# A nanobody against a Nocardioides response regulator

The target is a response regulator transcription factor from Nocardioides, possibly a single domain of it.

Target sequence: MTCTRVTSIQSRRPPHPGNLTDREHQVVALIARGCSNHEIAGQLYLSINSVKTYIRSAYRKIGVTRRTQAVIWAIAHDVNENGADQATG

Starting nanobody, numbered sequentially along the chain: QVQLQESGGGLVQAGGSLRLSCAASGTSDSINAAGWYRQAPGKERELVAGINSRGRAIYADSVKSRFTISRDNAKNTVYLQMNSLKPEDTAVYYCAAVFDKYSKKEYWGQGTQVTVSS

Computed backbone of the complex, before any changes:
Amino acid sequence: MTCTRVTSIQSRRPPHPGNLTDREHQVVALIARGCSNHEIAGQLYLSINSVKTYIRSAYRKIGVTRRTQAVIWAIAHDVNENGADQATG
Amino acid sequence: QVQLQESGGGLVQAGGSLRLSCAASGTSDSINAAGWYRQAPGKERELVAGINSRGRAIYADSVKSRFTISRDNAKNTVYLQMNSLKPEDTAVYYCAAVFDKYSKKEYWGQGTQVTVSS
């Protein structure tokens, strides 16, 4: 009975731009940093096929078809590796 | 019609500096987000630096601390200050921009050559 109120107030995270899931957001952030699909797969502990699936889903949600468009979109919407998790220290 | 004009490229010795400019014309809209890309012969085009409407910037790891992207909204212009240039920075540098945060249409400059001699 001791923790309920704090979690309800602070557990809500703002939605990512484009309604990206946490995983899609991570993938787009790494694309904006210039990571290849292989590097993304390694960094996130995902298969190449999973990375491609996240990319397709993210691109559909944000309305782009090319990697350069996704990069500019990410810049415009402040999508980066630091945007999702700030409570690391 | 919207045009991006790059300038400031050229030949420079290693350790030197250049400042690239990318001026938008043909629109009343301000640049929303912009990026500098580069492409060396035989390589894929890669992002070098980007900046958004709030002035937040990102950089490729290879240029971090040496290059600075900035913008002058009154001139509708984005800059890339390149310091401590190395031969591996030799490439054609392209500016790309969108004028609406949700637009699928990005505009590209024609590119400006940067050559860093050793």
């Amino acid at each position: 009975m001791t923790c309920t109120r704090v979690t309800s107030i602070q557990s809500r995270r703002p939605p990512h731009p484009g309604n990206l899931t946490d995983r899609e957001h991570q993938v787009v952030a790494l694309i904006a940093r210039g990571c290849s699909n292989h590097e993304i797969a390694g960094q996130l502990y995902l298969s190449i096929n999973s990375v491609k699936t996240y990319i397709r889903s993210a691109y559909r949600k944000i309305g782009v078809t090319r990697r350069t468009q996704a990069v500019i979109w990410a810049i415009a919407h402040d999508v980066n590796e630091n945007g999702a998790d700030q409570a690391t220290g | 019609q919207v045009q991006l004009q790059e300038s400031g490229g050229g030949l420079v010795q290693a350790g030197g500096s250049l400042r690239l400019s990318c001026a938008a014309s043909g629109t009343s809209d301000s640049i929303n987000a912009a990026g500098w890309y580069r492409q060396a012969p035989g390589k894929e085009r890669e992002l070098v630096a980007g900046i958004n409407s709030r002035g937040r910037a990102i950089y490729a790891d290879s240029v971090k601390s040496r290059f600075t992207i900035s913008r002058d909204n009154a001139k509708n212009t984005v800059y890339l200050q390149m310091n401590s240039l190395k031969p591996e920075d030799t490439a054609v540098y392209y500016c790309a921009a969108v004028f609406d945060k949700y637009s699928k249409k990005e505009y590209w400059g024609q590119g400006t050559q940067v050559t860093v001699s050793s």

All structures and outcomes here were predicted by computation, and none was measured in an assay.

## 1. I51V+E106L

In the starting binder, the first incumbent, I51 of CDR2 grazed target I75. E106 of CDR3 formed a salt bridge with target R66, hydrogen-bonded to Q69 and lay against Q69 and I72. Computationally, the mutant carrying I51V+E106L bound comparably to the incumbent, which stayed.

V51 remained peripheral, while L106 gave up the polar bonds and rested on target T68, Q69 and I72. Nonpolar contact may have compensated for the lost salt bridge.

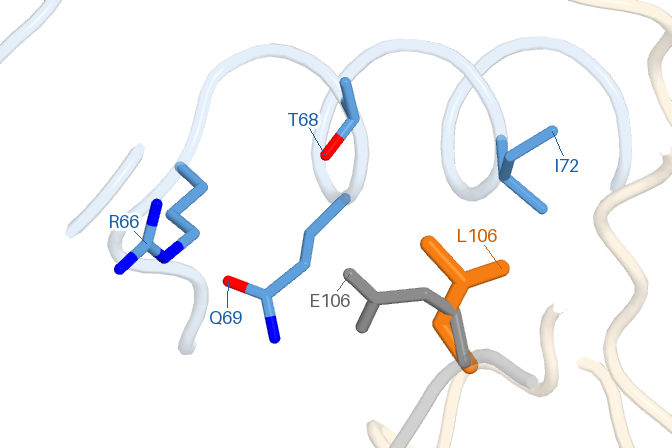
E106L beside target R66, T68, Q69 and I72, with the old side chain gray, the new one orange and target residues blue. Only one of the repeated predictions is pictured each time, with dashes for its possible hydrogen bonds; the description keeps to bonds found in a majority of the models.

## 2. I58R

The binder's I58, in CDR2, lay against target A32 and I75. With I58R, the mutant was predicted to be a tighter binder, and it became the incumbent.

R58 kept the I75 contact and hydrogen-bonded to the backbone of target A74 and V79, although binder E106 lost a hydrogen bond to Q69. Arginine probably suited this helix end because its stem can cover a nonpolar side chain while its tip donates hydrogen bonds to exposed carbonyls.

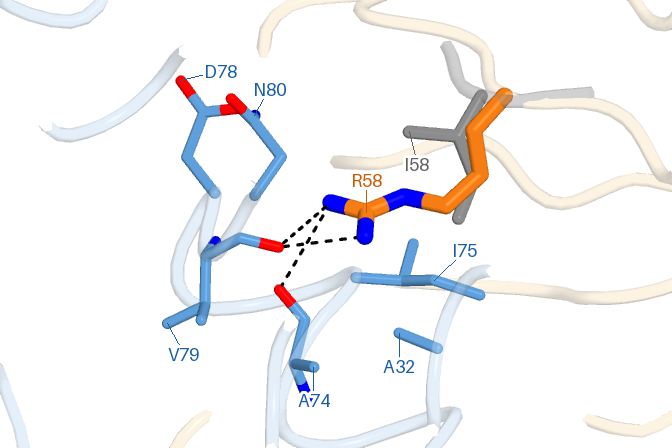
I58R with target A32, A74, I75 and V79.

## 3. R58A

The binder's new R58 touched target I75 and bonded to the A74 and V79 backbone. Under R58A, predicted affinity fell far below the incumbent's.

A58 only brushed target A32 and N80. A methyl group can neither span the gap nor donate hydrogen bonds, which likely explained the loss. Arginine was kept.

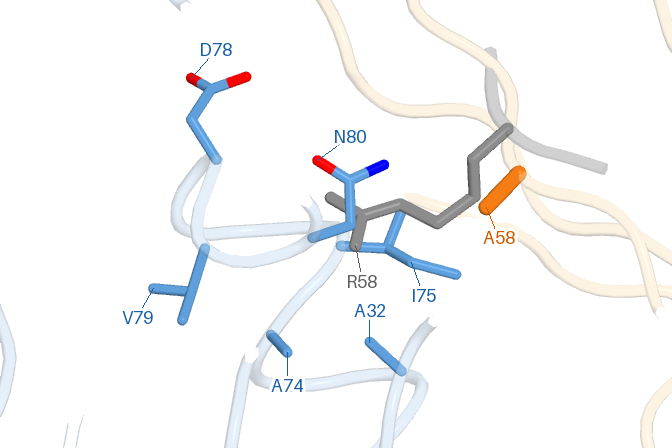
R58A with target A32, A74, I75, V79 and N80.

## 4. R58S+K101G

Binder R58 reached target A74, I75 and V79, while K101 in CDR3 lay against target H77 and made a backbone hydrogen bond with it. Bearing R58S+K101G, the mutant was predicted to bind far less strongly, and it was set aside.

S58 skimmed target I75 and N80, and G101 had no lasting contact. Serine is polar but was probably too short to replace arginine. Since shortening residue 58 had already proved costly, the share due to K101G remained unknown.

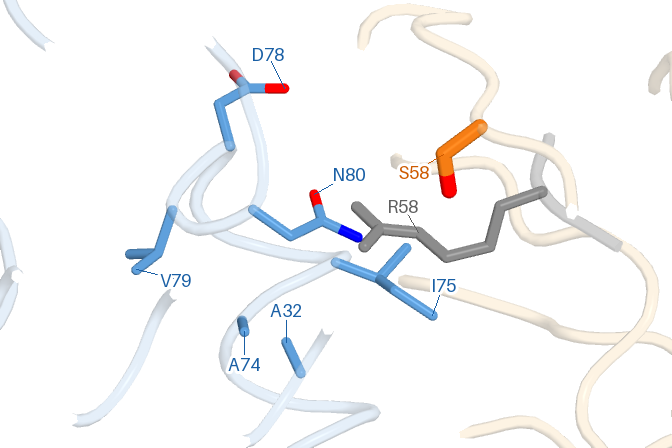
R58S with target A74, I75, V79 and N80.

## 5. N32W+R56Y

The binder's N32, in CDR1, grazed target A76, and R56 in CDR2 lay against target D78 in a salt bridge. The modeled complex suggested that N32W+R56Y loosened binding, so the incumbent stood.

W32 covered target A76 and hydrogen-bonded to its backbone, but Y56 made no persistent contact. Binder N52 also lost its hydrogen bond to the backbone of target I75. The losses apparently outweighed the new contact, though neither change could be blamed individually.

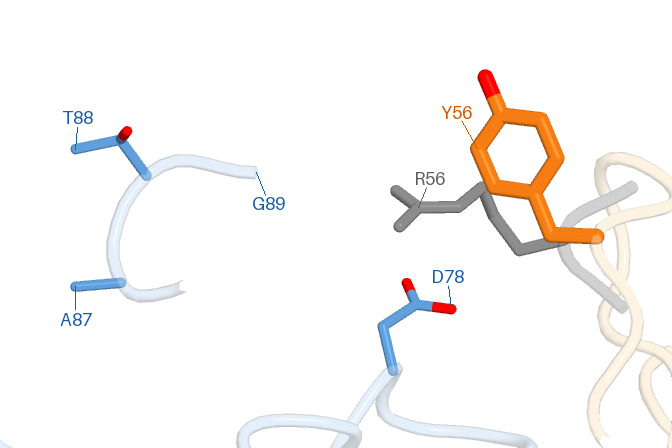
R56Y with target D78, A87, T88 and G89.

## 6. N52A+Y102A

Binder N52, in CDR2, rested on target I75 and hydrogen-bonded to its backbone. Y102 in CDR3 was at the fringe of target H77. In the computation, N52A+Y102A compared very unfavorably with the incumbent and was dropped.

A52 retained only slight contact with target I75, A102 disengaged, and binder R54 lost its salt bridge to target D78. Removal of the asparagine's amide was the likelier cause, given how little the tyrosine had touched, but the changes were not separated.

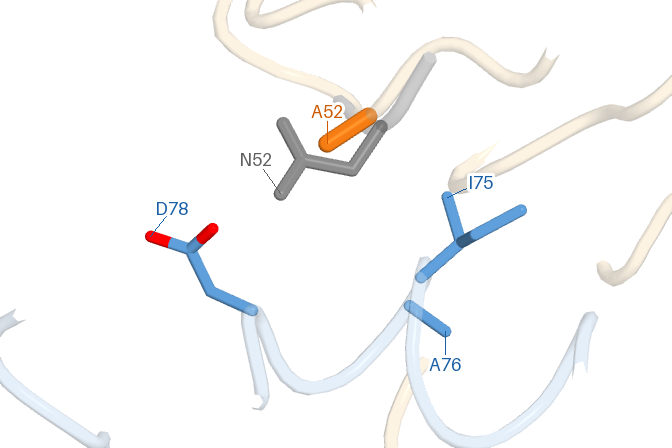
N52A with target I75, A76 and D78.

## 7. N52V+E106Y

Binder N52 bonded to the backbone of target I75. E106 by then hydrogen-bonded to target T68 and the Q69 backbone, and lay against Q69. With N52V+E106Y, the mutant was predicted to be a far looser binder and was not retained.

It could not be placed reliably on the target, so no new contacts could be read. Valine's side chain cannot form asparagine's hydrogen bond, a plausible cause, but this mutant alone could not clear the tyrosine.

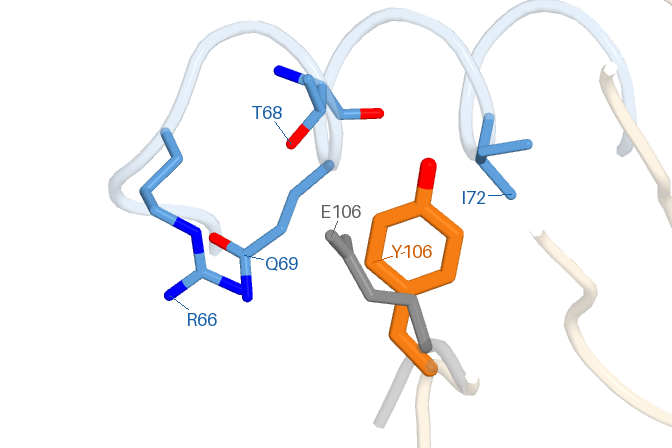
E106Y overlaid on the earlier design's pose, with target R66, T68, Q69 and I72.

## 8. R54Y+K101V

The binder's R54, in CDR2, formed a salt bridge with target D78, and K101 engaged target H77. For R54Y+K101V, computed affinity was greatly diminished, leaving the incumbent in place.

Y54 found no stable partner. V101 still touched target H77 but without the backbone hydrogen bond, and binder N52 lost its bond to target I75. The damage may have come from loosening several polar links around the same helix end, and could not be assigned to one change.

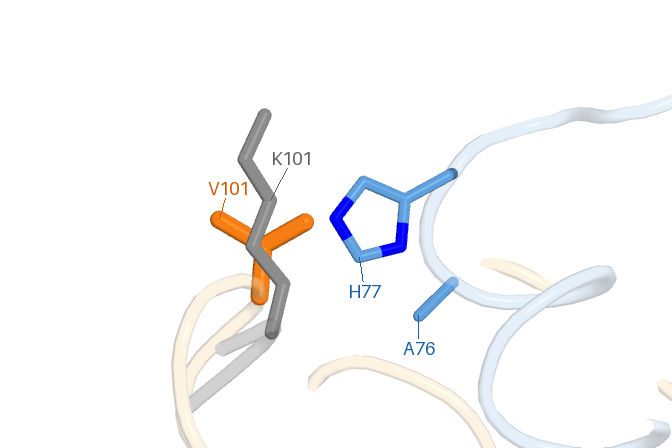
K101V with target A76 and H77.

## 9. I51F+K101L

Binder I51 had only glancing contact with target I75, whereas K101 lay against and bonded to target H77. Bearing I51F+K101L, the mutant was expected to bind much less strongly and was discarded.

Its position on the target was uncertain, so contacts offered no explanation. Residue 51 usually points into a nanobody's core, where phenylalanine might have distorted CDR2, but the loss of lysine could also have mattered.

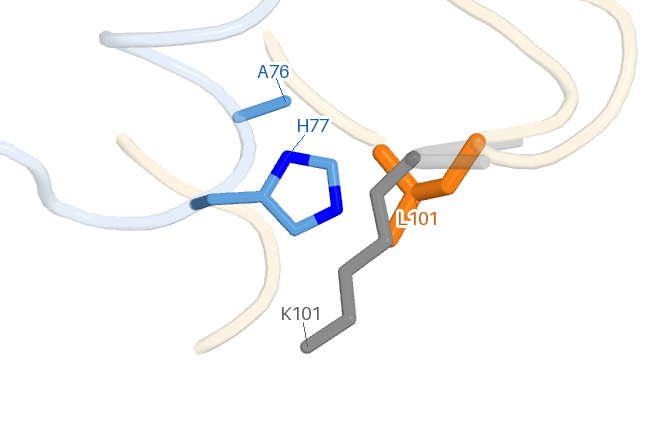
K101L with target A76 and H77.

## 10. R56Y+Y102N

Binder R56 formed a salt bridge with target D78, and Y102 brushed target H77. The model suggested that R56Y+Y102N left binding about unchanged, and the incumbent remained.

This time Y56 rested against target D78, and N102 hydrogen-bonded to H77. Binder R54 lost its salt bridge and K101 its backbone hydrogen bond. The new contacts may have offset these losses. Salt bridges to D78 therefore seemed replaceable, and R56Y alone looked an insufficient explanation for mutant 5.

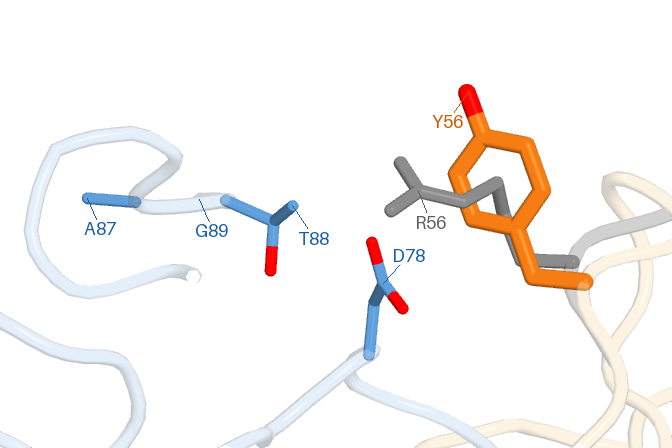
R56Y with target D78, A87, T88 and G89.

## 11. N52F

The binder's N52 sat against target I75, hydrogen-bonded to its backbone. Computationally, the mutant carrying N52F bound far more weakly than the incumbent, so asparagine stayed.

No dependable arrangement of the complex emerged. This lone change showed that the position mattered in itself. Together with the alanine and valine mutants, it suggested a need for a compact hydrogen-bonding group that nonpolar side chains, small or large, could not meet.

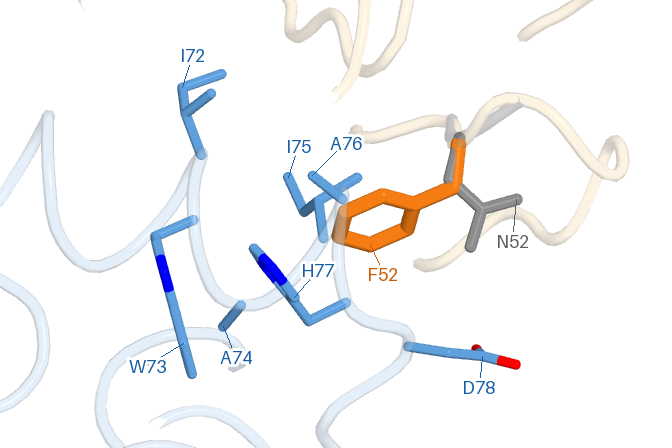
N52F overlaid on the earlier design's pose, with target I72, A74, I75, A76 and D78.

## 12. G50L

Binder G50, in CDR2, made only marginal contact with target I75. With G50L, the mutant was predicted to be a much looser binder and was not carried forward.

L50 touched target V71 and I75, but binder A33 lost contact with I75 and N52 lost its hydrogen bond there. The leucine probably occupied space the target helix needed, so that added nonpolar contact came at the expense of its neighbors' fit.

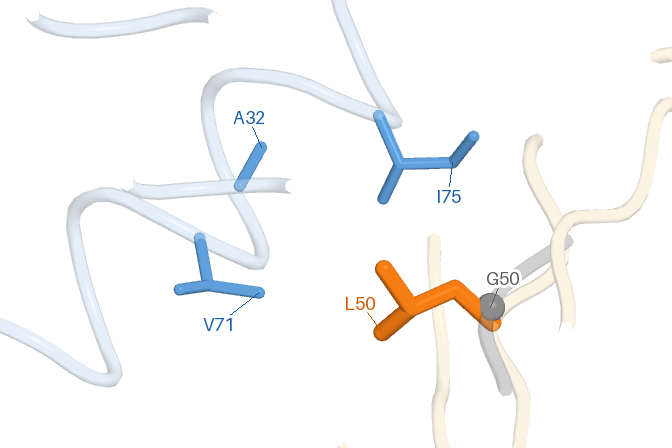
G50L with target A32, V71 and I75.

## 13. R56H+E106Y

Binder R56 paired with target D78, while E106 hydrogen-bonded to target T68 and the Q69 backbone. With R56H+E106Y, predicted affinity improved, and this mutant became the incumbent.

H56 lay against target D78 and hydrogen-bonded to it. Y106 spread across target V64, Q69 and I72. Binder L47 gained contact with target I75 and A96 with I72, while A33 lost its I75 contact. The aromatic ring plausibly suited this largely nonpolar patch while histidine preserved a polar link, but credit belonged to the pair. The result also pointed toward N52V as the problem in mutant 7.

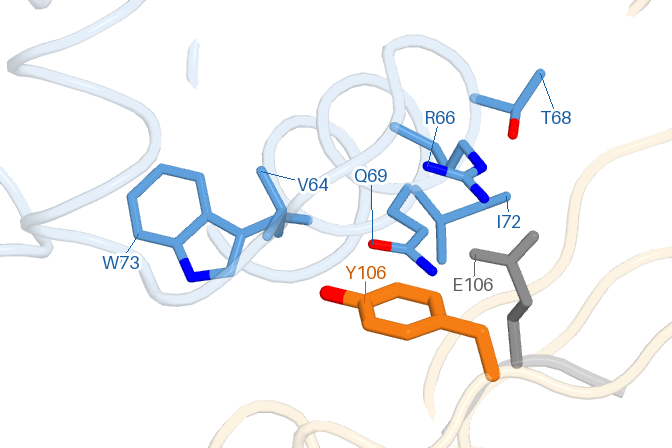
E106Y with target V64, R66, T68, Q69 and I72.

## 14. H56W

The binder's H56 touched and hydrogen-bonded to target D78. Bearing H56W, the mutant was predicted to bind less strongly, and histidine was kept.

W56 still touched D78 but without the hydrogen bond. Binder N52 lost its bond to target I75, and Y102 its contact with H77, although A33 regained I75. The larger ring may have shifted CDR2, as tyrosine perhaps did in mutant 5 but apparently not in mutant 10.

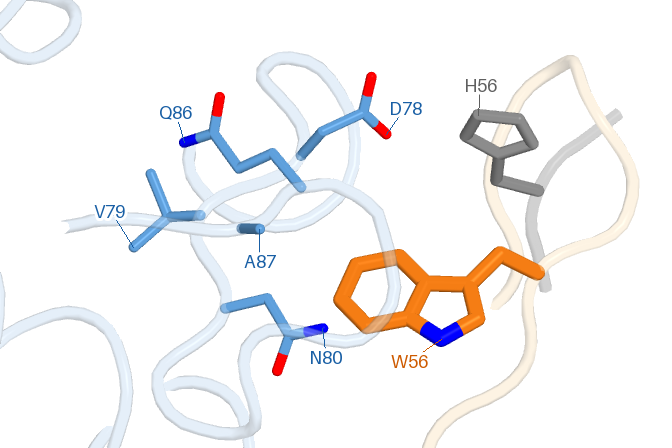
H56W with target D78, V79, N80, Q86 and A87.

## 15. R54Q

Binder R54 formed a salt bridge with target D78. The modeled complex suggested that R54Q did not appreciably change binding, so the incumbent stayed.

Q54 only grazed D78. The salt bridge apparently added little, perhaps because water competes well for exposed charges and binder H56 already engaged that aspartate. Its loss alone thus seemed unlikely to explain mutant 8.

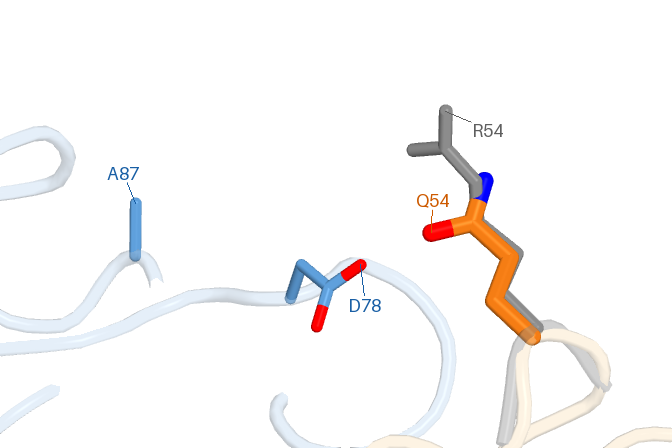
R54Q with target D78 and A87.

## 16. N32F+G50D

Binder N32 and G50 lightly touched target A76 and I75, respectively. Computationally, N32F+G50D compared very unfavorably with the incumbent and was dropped.

The mutant could not be positioned with confidence. Aspartate may have crowded the space left by glycine, as leucine seemed to, while placing a charge beside nonpolar target I75. A contribution from N32F could not be excluded.

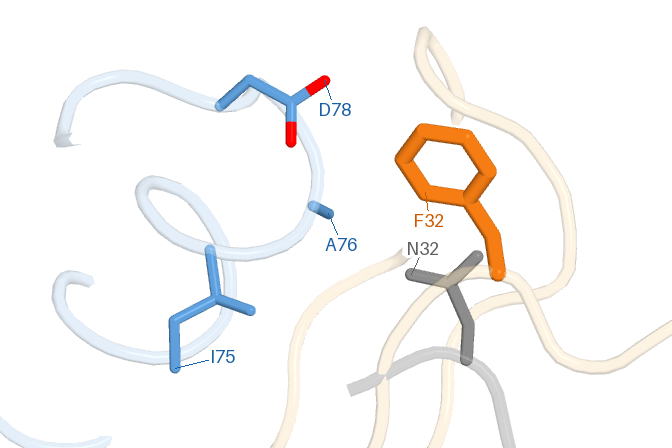
N32F with target I75, A76 and D78.

## What the predictions favor

The best design was mutant 13, carrying R56H+I58R+E106Y. It was predicted to bind far better than the start, with moderate confidence in the modeled interface.

Final sequence: QVQLQESGGGLVQAGGSLRLSCAASGTSDSINAAGWYRQAPGKERELVAGINSRGHARYADSVKSRFTISRDNAKNTVYLQMNSLKPEDTAVYYCAAVFDKYSKKYYWGQGTQVTVSS

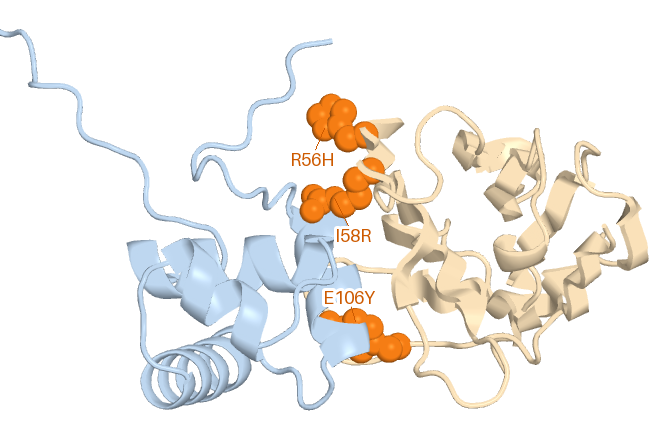
The final complex, with the target pale blue, the binder pale orange and the side chains that differ from the start as orange spheres.

The predictions favored covering the target helix from T68 to H77 with largely nonpolar side chains, supplied by binder A33, Y37, L47, A96, V98 and W108. At the helix end they favored hydrogen bonds to the target backbone, from a compact asparagine at binder position 52 and a long arginine at 58. Every mutant that lost the N52 bond fared worse.

Histidine at binder position 56, facing target D78, and tyrosine at 106, covering target V64, Q69 and I72, were favored as a pair. The salt bridge from binder position 54 appeared dispensable. K101, against target H77, seemed prudent to keep, though it was never changed alone.

The predictions argued against short side chains at binder position 58, nonpolar ones at 52, added bulk at 50 and tryptophan at 56, with weaker evidence against large aromatics at 32 and 51. Extra contact was not favored when it disturbed the hydrogen bonds at the end of the target helix.